# Substitutions in a nanobody designed against UlaG

The target is the L-ascorbate metabolism protein UlaG from *Methanococcus maripaludis*.

Target sequence: MKIQLVRHATILLTIEDKIILVDPMLSPKGEMSPVLGVKNQNNNPLSELPFEINLDKIDAVLLTHTHRDHFDDFAVKLLPKNTLIICQPEDLNKLTDLGFKNVNPVQNRGKFLGFEFIKTPAKHGTGEIGEKMAPVSGFVIMPSCKKSIYISGDTIWFEELKNVLNEHKPDISVVFSGAAKFSEGDPITMTKEDIYKFCSFLNDGNVIFTHMDSWNHCNLSRNELKEFLEENNLSNRVYVPDNGEIIIL

Starting nanobody, numbered sequentially rather than by an antibody scheme: EVQLVESGGGVVQPGRSLRLSCAASGFILGLDVMHWVRQAPGKGLEWIGNILLLGNLDYNPSLKSLVTISRDDSTNTLYLQMNSLRAEDTAIYYCARSKRGGTTDPELFDYWGKGTLVTVSS

Structure prediction before any mutation:
């Protein structure tokens, strides 16, 4: 299984010769306005794409949700309209209205490319901010003869996540981090404290952390996370990739 | 106290453009899900579109080519730009706030302005 970080939460998965593009945010650096009320007011994304993606070779797109940092106007413009899209049910109408012809919502479970896709709960912050950021989802991908992979989506650590990890015990987890935050309220993606809880609860398999250094509202950098993981003896099964980095598991 | 005040309505000729404003007070507009809704005479509420906290814009597909939503955080103001106006665009236009992302159903919005009347007539 090959996992390549493109940028932020945009990743390329290669599983049994199938290529899945997760959460395509394809804009050039600086194309989108910053999130309000945080220190860094540079335009997003904060970094360039590390390479040109051949979108004609993509077997499917997996969308955890459609916020601008996970699915942007460049993705809408550049993706072929017959691309197989796997998404949460709440995104069906938006995607078909944008002209996509092969949109496949997953209520609970679905089978695509010979793999099982299981929708998992995600909590995009607490209180009113969390409600305003919903709906969001995670997914477990289960190839018939290969390791399972969990894609967290934009979530904090919360009670239902324990149930996801107990039920599925994923061999590989891609966890969206960055401790993203608005000017008010609690973080809306995993903090280093949440990551500590995640890694302590799921104490087997490999974990890959993404969703950092690419949007101005993300307060946890890759370097800070690497230091935290070293200090807490968690670095031996955990990856914090740079943009363009390929992980083969 | 939450307040939403629409302005910029009036009489406009077919084919012209019009920009509506919604001044928000009592909350930070950029930290909420904000909507435009209209009601034509004798008709129900019709959702036009919204802007989310991260700046995502969603539109009613039937109106997508005719409207643009934006916001100005320095003035805490939401805007609706309407182009190529037709007689059927005559309506009271409202801005509204919802508690939850993902909803386009006006029955679920918790705060509304008083509306501004747009009349498209020759």
């Amino acid at each position: 299984m090959k996992i390549q970080l493109v940028r932020h939460a945009t990743i390329l998965l290669t599983i049994e010769d199938k290529i899945i593009l997760v959460d395509p945010m394809l804009s050039p650096k600086g194309e989108m306005s910053p999130v309000l009320g945080v220190k860094n007011q540079n335009n997003n994304p904060l970094s360039e794409l590390p390479f040109e993606i051949n979108l004609d070779k993509i077997d499917a797109v997996l969308l955890t949700h459609t916020h601008r940092d996970h699915f942007d106007d460049f993705a809408v413009k550049l993706l072929p309209k017959n691309t197989l899209i796997i998404c949460q049910p709440e995104d069906l109408n938006k995607l078909t209205d944008l002209g996509f012809k092969n949109v496949n919502p997953v209520q609970n479970r679905g089978k695509f490319l010979g793999f099982e896709f299981i929708k998992t709960p995600a909590k995009h912050g607490t209180g009113e901010i969390g409600e305003k950021m919903a709906p969001v989802s995670g997914f477990v991908i289960m190839p018939s003869c290969k390791k399972s992979i969990y894609i967290s989506g934009d979530t904090i650590w919360f009670e239902e996540l324990k149930n996801v990890l107990n039920e599925h015990k994923p061999d590989i987890s891609v966890v969206f981090s960055g401790a993203a935050k608005f000017s008010e309220g609690d973080p809306i993606t995993m903090t280093k404290e949440d990551i500590y809880k995640f890694c302590s609860f799921l104490n087997d398999g490999n974990v890959i952390f993404t969703h950092m250094d690419s949007w101005n509202h993300c307060n946890l950098s890759r370097n800070e996370l690497k230091e935290f993981l070293e200090e807490n003896n968690l670095s031996n099964r955990v990856y914090v990739p740079d943009n363009g980095e390929i992980i083969i598991l | 106290e939450v307040q939403l005040v629409e302005s910029g309505g009036g009489v406009v000729q077919p084919g012209r453009s019009l920009r509506l404003s919604c001044a928000a007070s009592g909350f930070i507009l950029g930290l909420d899900v904000m909507h435009w809704v209209r009601q034509a005479p004798g008709k129900g509420l019709e959702w036009i579109g919204n802007i989310l906290l991260l700046g995502n814009l969603d539109y009613n597909p039937s109106l997508k080519s005719l409207v643009t939503i934006s916001r100005d955080d320095s003035t805490n103001t939401l805007y609706l730009q309407m182009n190529s106006l037709r007689a059927e665009d005559t309506a009271i236009y409202y801005c509204a706030r919802s508690k939850r992302g993902g909803t386009t159903d006006p029955e679920l919005f918790d705060y509304w302005g008083k509306g501004t009347l747009v009349t498209v007539s020759s």

All structures and outcomes below are computed predictions, and none has been confirmed by experiment.

## Step 1. G30Y

The substitution G30Y, in the binder's CDR1, is predicted to stabilize the complex. Gly30 only grazes target Leu36, whereas tyrosine lies against Leu36 and Gly37 and hydrogen-bonds to target Ser183. The gain plausibly comes from reaching loop surface that glycine leaves uncovered. Tyr30 enters the working design.

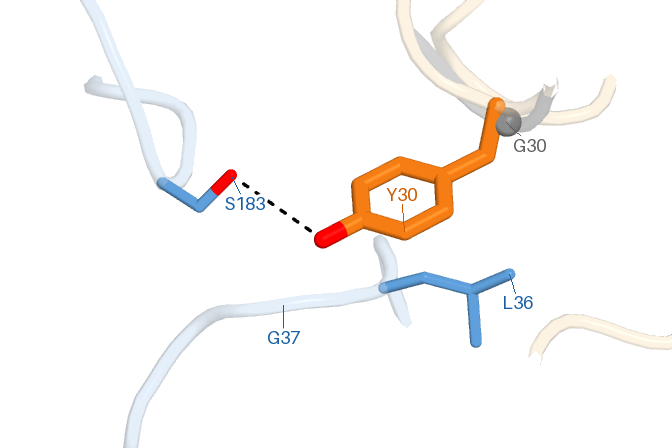
G30Y, with the old residue in gray, the new side chain in orange, and target Leu36, Gly37 and Ser183 in blue. Each close-up shows one of several predicted models, with close polar atoms joined by dashes; the discussion ignores those that don't recur across predictions.

## Step 2. L53F

With L53F in CDR2, the modelled interaction gets much weaker. Leu53 nestles against target Lys132, Met133 and Phe182, a largely nonpolar surface. The variant cannot be placed reliably, so its contacts are unknown, but a rigid aromatic ring may not fit where leucine does. Leu53 stays.

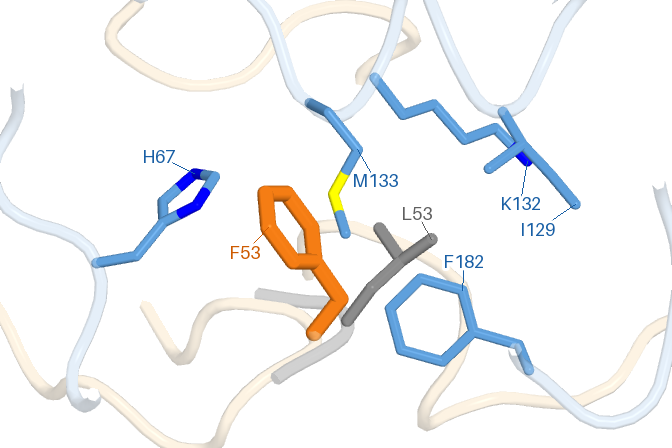
L53F among target His67, Ile129, Lys132, Met133 and Phe182.

## Step 3. I28H

I28H, in CDR1, leaves the prediction essentially unchanged. Isoleucine and histidine both make only marginal contact with target Glu184, so little appears to be gained or lost. The working design keeps Ile28.

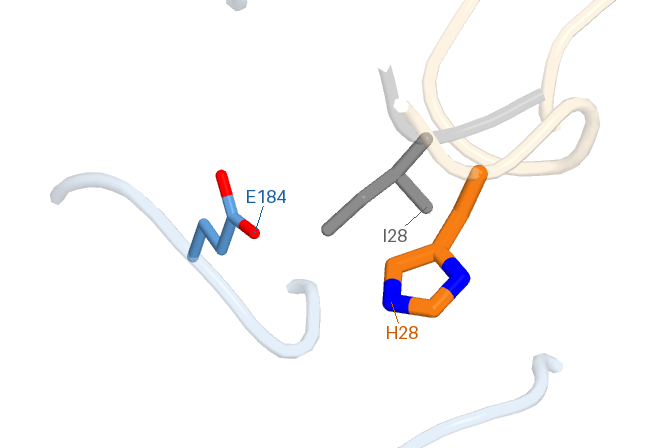
I28H beside target Glu184.

## Step 4. D32P

The CDR1 substitution D32P comes out far behind in the prediction and is dropped. Asp32 rests against target Lys132 and forms a salt bridge with it, while the proline variant yields no dependable arrangement of the complex. Proline cannot pair with lysine and also restricts the backbone, and either effect could contribute.

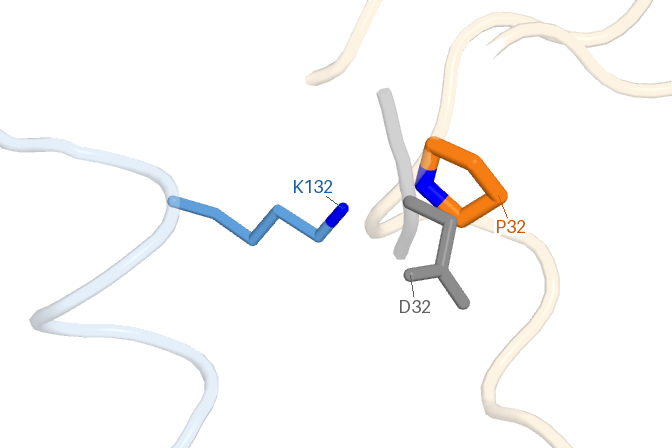
D32P beside target Lys132.

## Step 5. G102F

Placing G102F in CDR3 makes no appreciable difference to predicted stability. Gly102 skims target Ala134 and Pro135, and phenylalanine settles against target Glu90 and Pro135. The contacts do not explain why this added packing brings no benefit. Gly102 is retained.

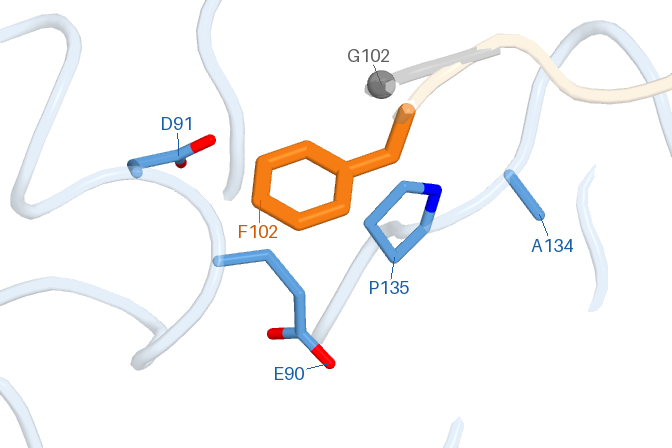
G102F with target Glu90, Asp91, Ala134 and Pro135.

## Step 6. D32I+G55A+N56D

The combination D32I+G55A+N56D, spanning CDR1 and CDR2, is predicted to destabilize the complex. Ile32 gives up the salt bridge to target Lys132 and scarcely reaches that residue. Ala55 brushes target Arg68, as glycine does, and also Ser33. Asp56 preserves asparagine's packing against target His67 and Arg68 and its hydrogen bond to the Arg68 backbone, but loses the bond to the Thr66 backbone.

The lost polar contacts are plausible causes, although the substitutions cannot be judged separately here. None is carried forward.

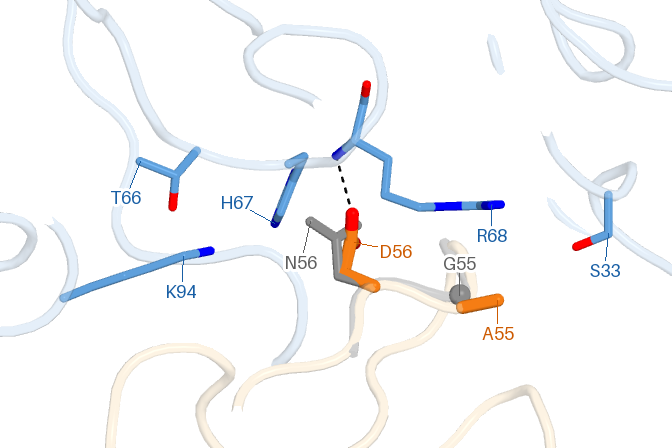
N56D and G55A with target Ser33, Thr66, His67, Arg68 and Lys94.

## Step 7. L54T

The modelled interaction gets stronger with L54T in CDR2. Leu54 contacts target His67, Met133, Phe182 and His217. Threonine retains His67 and Met133 from that set, along with the backbone hydrogen bond to target Arg68.

Reduced packing does not itself explain a gain, but a smaller, more polar side chain may better suit a site partly lined by histidines. Thr54 joins Tyr30 in the working design.

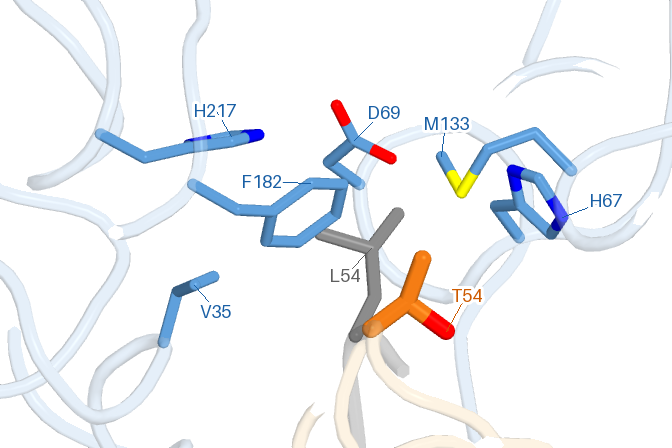
L54T among target Val35, His67, Asp69, Met133, Phe182 and His217.

## Step 8. I28K+Y30Q+T54D

Made together in CDR1 and CDR2, I28K+Y30Q+T54D comes out ahead in the prediction. Lys28 turns a marginal contact with target Glu184 into packing and a salt bridge. Gln30 keeps the hydrogen bond to target Ser183 but gives up tyrosine's contacts with Leu36 and Gly37. Asp54 maintains the backbone bond to target Arg68 and the contact with Met133, exchanges His67 for Phe182, and sits near the like charge of target Asp69.

Elsewhere, binder Leu52 now meets target His67 and binder Leu53 reaches target Ile129, while binder Asn56 loses its bond to the target's Thr66 backbone. The new salt bridge and packing may outweigh the losses and repulsion, but no single substitution can be credited. All three are carried forward.

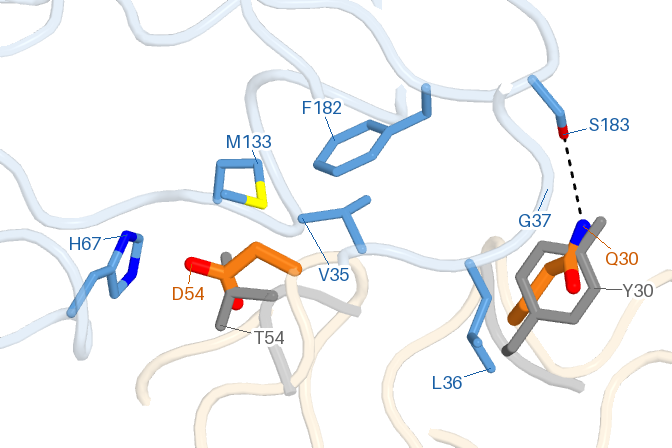
T54D and Y30Q with target Leu36, Gly37, His67, Met133, Phe182 and Ser183.

## Step 9. D58A

D58A, in CDR2, is predicted to destabilize the complex severely. Asp58 lies against target Lys94 in a salt bridge, whereas alanine holds no persistent contact with the target. Binder Leu52 also parts from target His67, which suggests that the charge pair helps seat the wider loop. Asp58 remains.

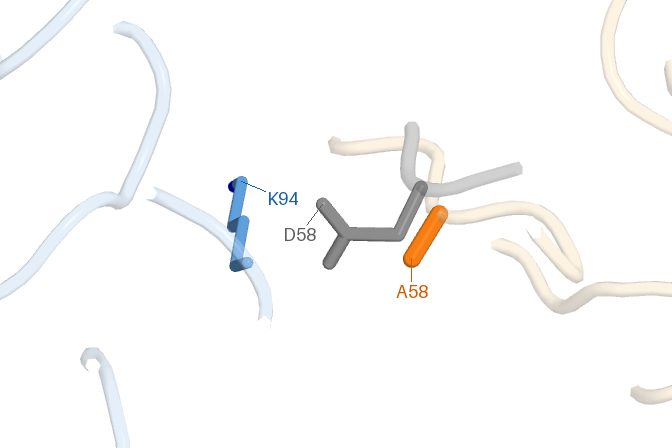
D58A beside target Lys94.

## Step 10. G55A

On its own, the CDR2 substitution G55A makes the modelled interaction much weaker. Glycine lightly touches target Arg68, and alanine adds only a glancing contact with Ser33, so the contacts do not account for the loss. The loop may need a backbone conformation that glycine adopts more easily. Gly55 is kept.

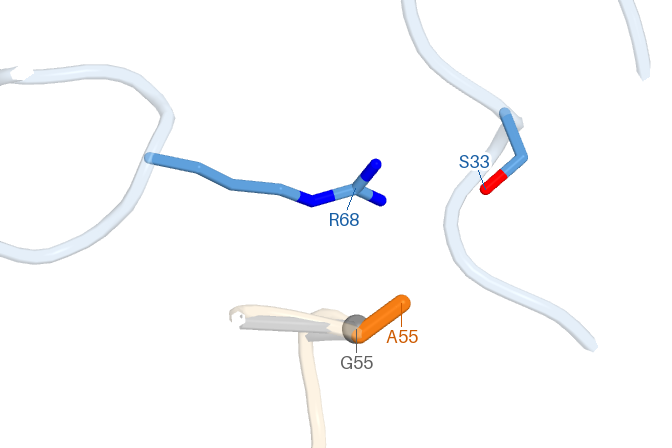
G55A near target Ser33 and Arg68.

## Step 11. L53I+G55Q+G102L

L53I+G55Q+G102L, across CDR2 and CDR3, falls far behind in the prediction and is discarded. In the working design, Leu53 fits against target Ile129, Lys132, Met133 and Phe182, while Gly55 and Gly102 hardly engage the target. The variant's placement is too uncertain to assign contacts. Earlier single substitutions cast more suspicion on positions 53 and 55 than on 102, though they involve different side chains.

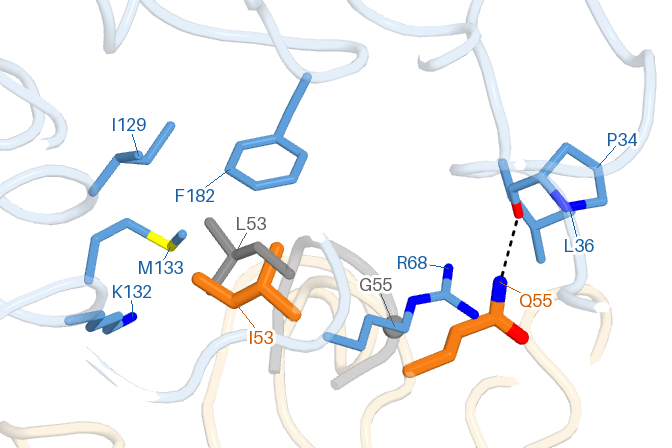
L53I and G55Q with target Pro34, Leu36, Arg68, Ile129, Lys132, Met133 and Phe182.

## Step 12. L52Y

Introducing L52Y into CDR2 weakens the modelled interaction. Both side chains lean on target His67, so the contacts offer no clear cause, although the larger ring may be harder to accommodate. Leu52 stays in place.

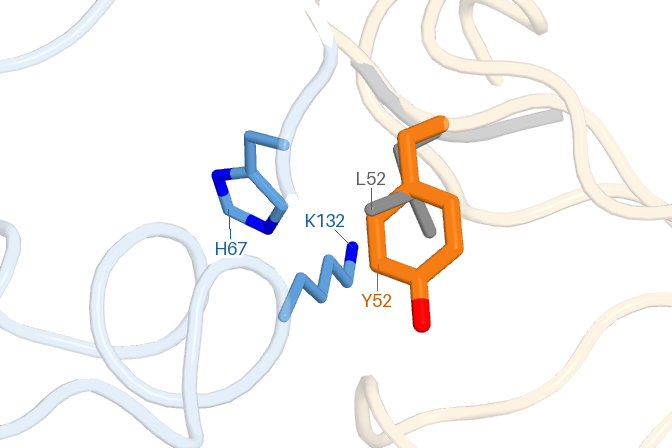
L52Y with target His67 and Lys132.

## Step 13. D58T

D58T, in CDR2, comes out behind in the prediction and is not adopted. Threonine only grazes target Lys94 and cannot reproduce aspartate's salt bridge. Together with D58A, this suggests that the position needs negative charge and that a hydroxyl group is insufficient.

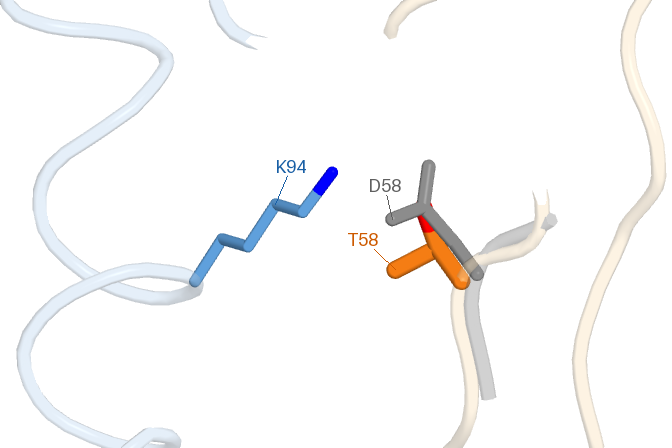
D58T beside target Lys94.

## Step 14. K99W

A large destabilization is predicted for K99W in CDR3. Lys99 has only slight contact with target Glu131 and Lys132. Tryptophan lies against target Glu128, but binder Leu31 and Gly101 both lose their backbone hydrogen bonds to target Lys132. The bulky ring may gain its contact by displacing the surrounding loops, and removing a positive charge near glutamates could add to the cost. Lys99 is retained.

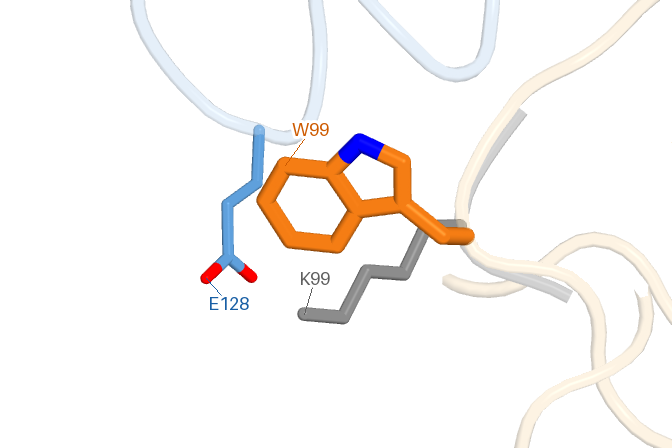
K99W beside target Glu128.

## Step 15. R100Q

With R100Q in CDR3, the prediction is about level with the working design. Arginine and glutamine alike just skim target Glu131 and Lys132, suggesting that this charge contributes little. Arg100 is kept.

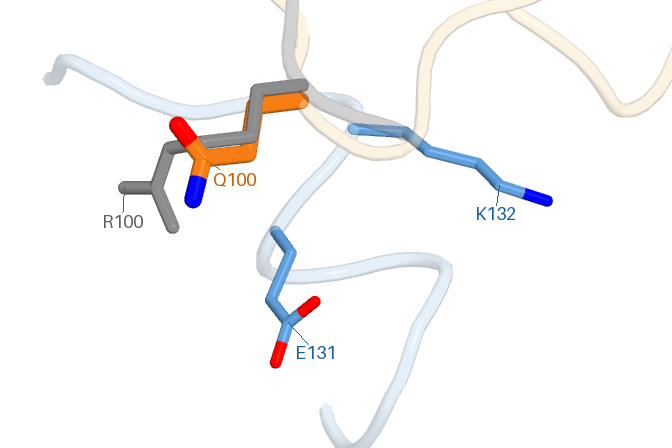
R100Q near target Glu131 and Lys132.

## The final design and what the target favors

The best design carries I28K+G30Q+L54D relative to the starting nanobody and comes out far ahead of it in the prediction. Its interface is modelled with moderate confidence.

Final sequence: EVQLVESGGGVVQPGRSLRLSCAASGFKLQLDVMHWVRQAPGKGLEWIGNILLDGNLDYNPSLKSLVTISRDDSTNTLYLQMNSLRAEDTAIYYCARSKRGGTTDPELFDYWGKGTLVTVSS

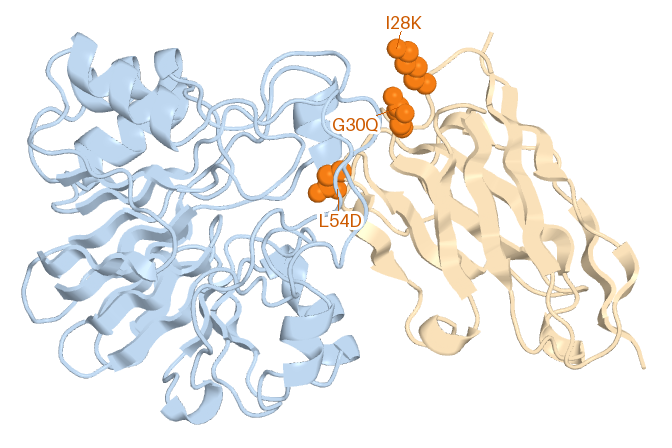
The final complex, with the target in pale blue, the binder in pale orange, and the side chains changed by I28K+G30Q+L54D as orange spheres.

The predictions favor a binder that pairs acidic side chains with the target's helical lysines: Asp32 with Lys132, and Asp58 with Lys94. Target Lys132 also holds the backbones of binder Leu31 and Gly101. In CDR2, the preferred residues are leucine at 53 against target Ile129, Lys132, Met133 and Phe182, leucine at 52 against target His67, and glycine at 55.

Binder position 54 appears to suit a small polar side chain, and position 30 one that can hydrogen-bond to target Ser183. Lysine at 28 complements target Glu184, although Lys28, Gln30 and Asp54 are supported only as a group.

The predictions argue against removing the binder's acids at 32 and 58, replacing Gly55, or placing bulky aromatic residues at 52, 53 or 99. Phenylalanine at 102 and glutamine at 100 are tolerated but bring no predicted gain.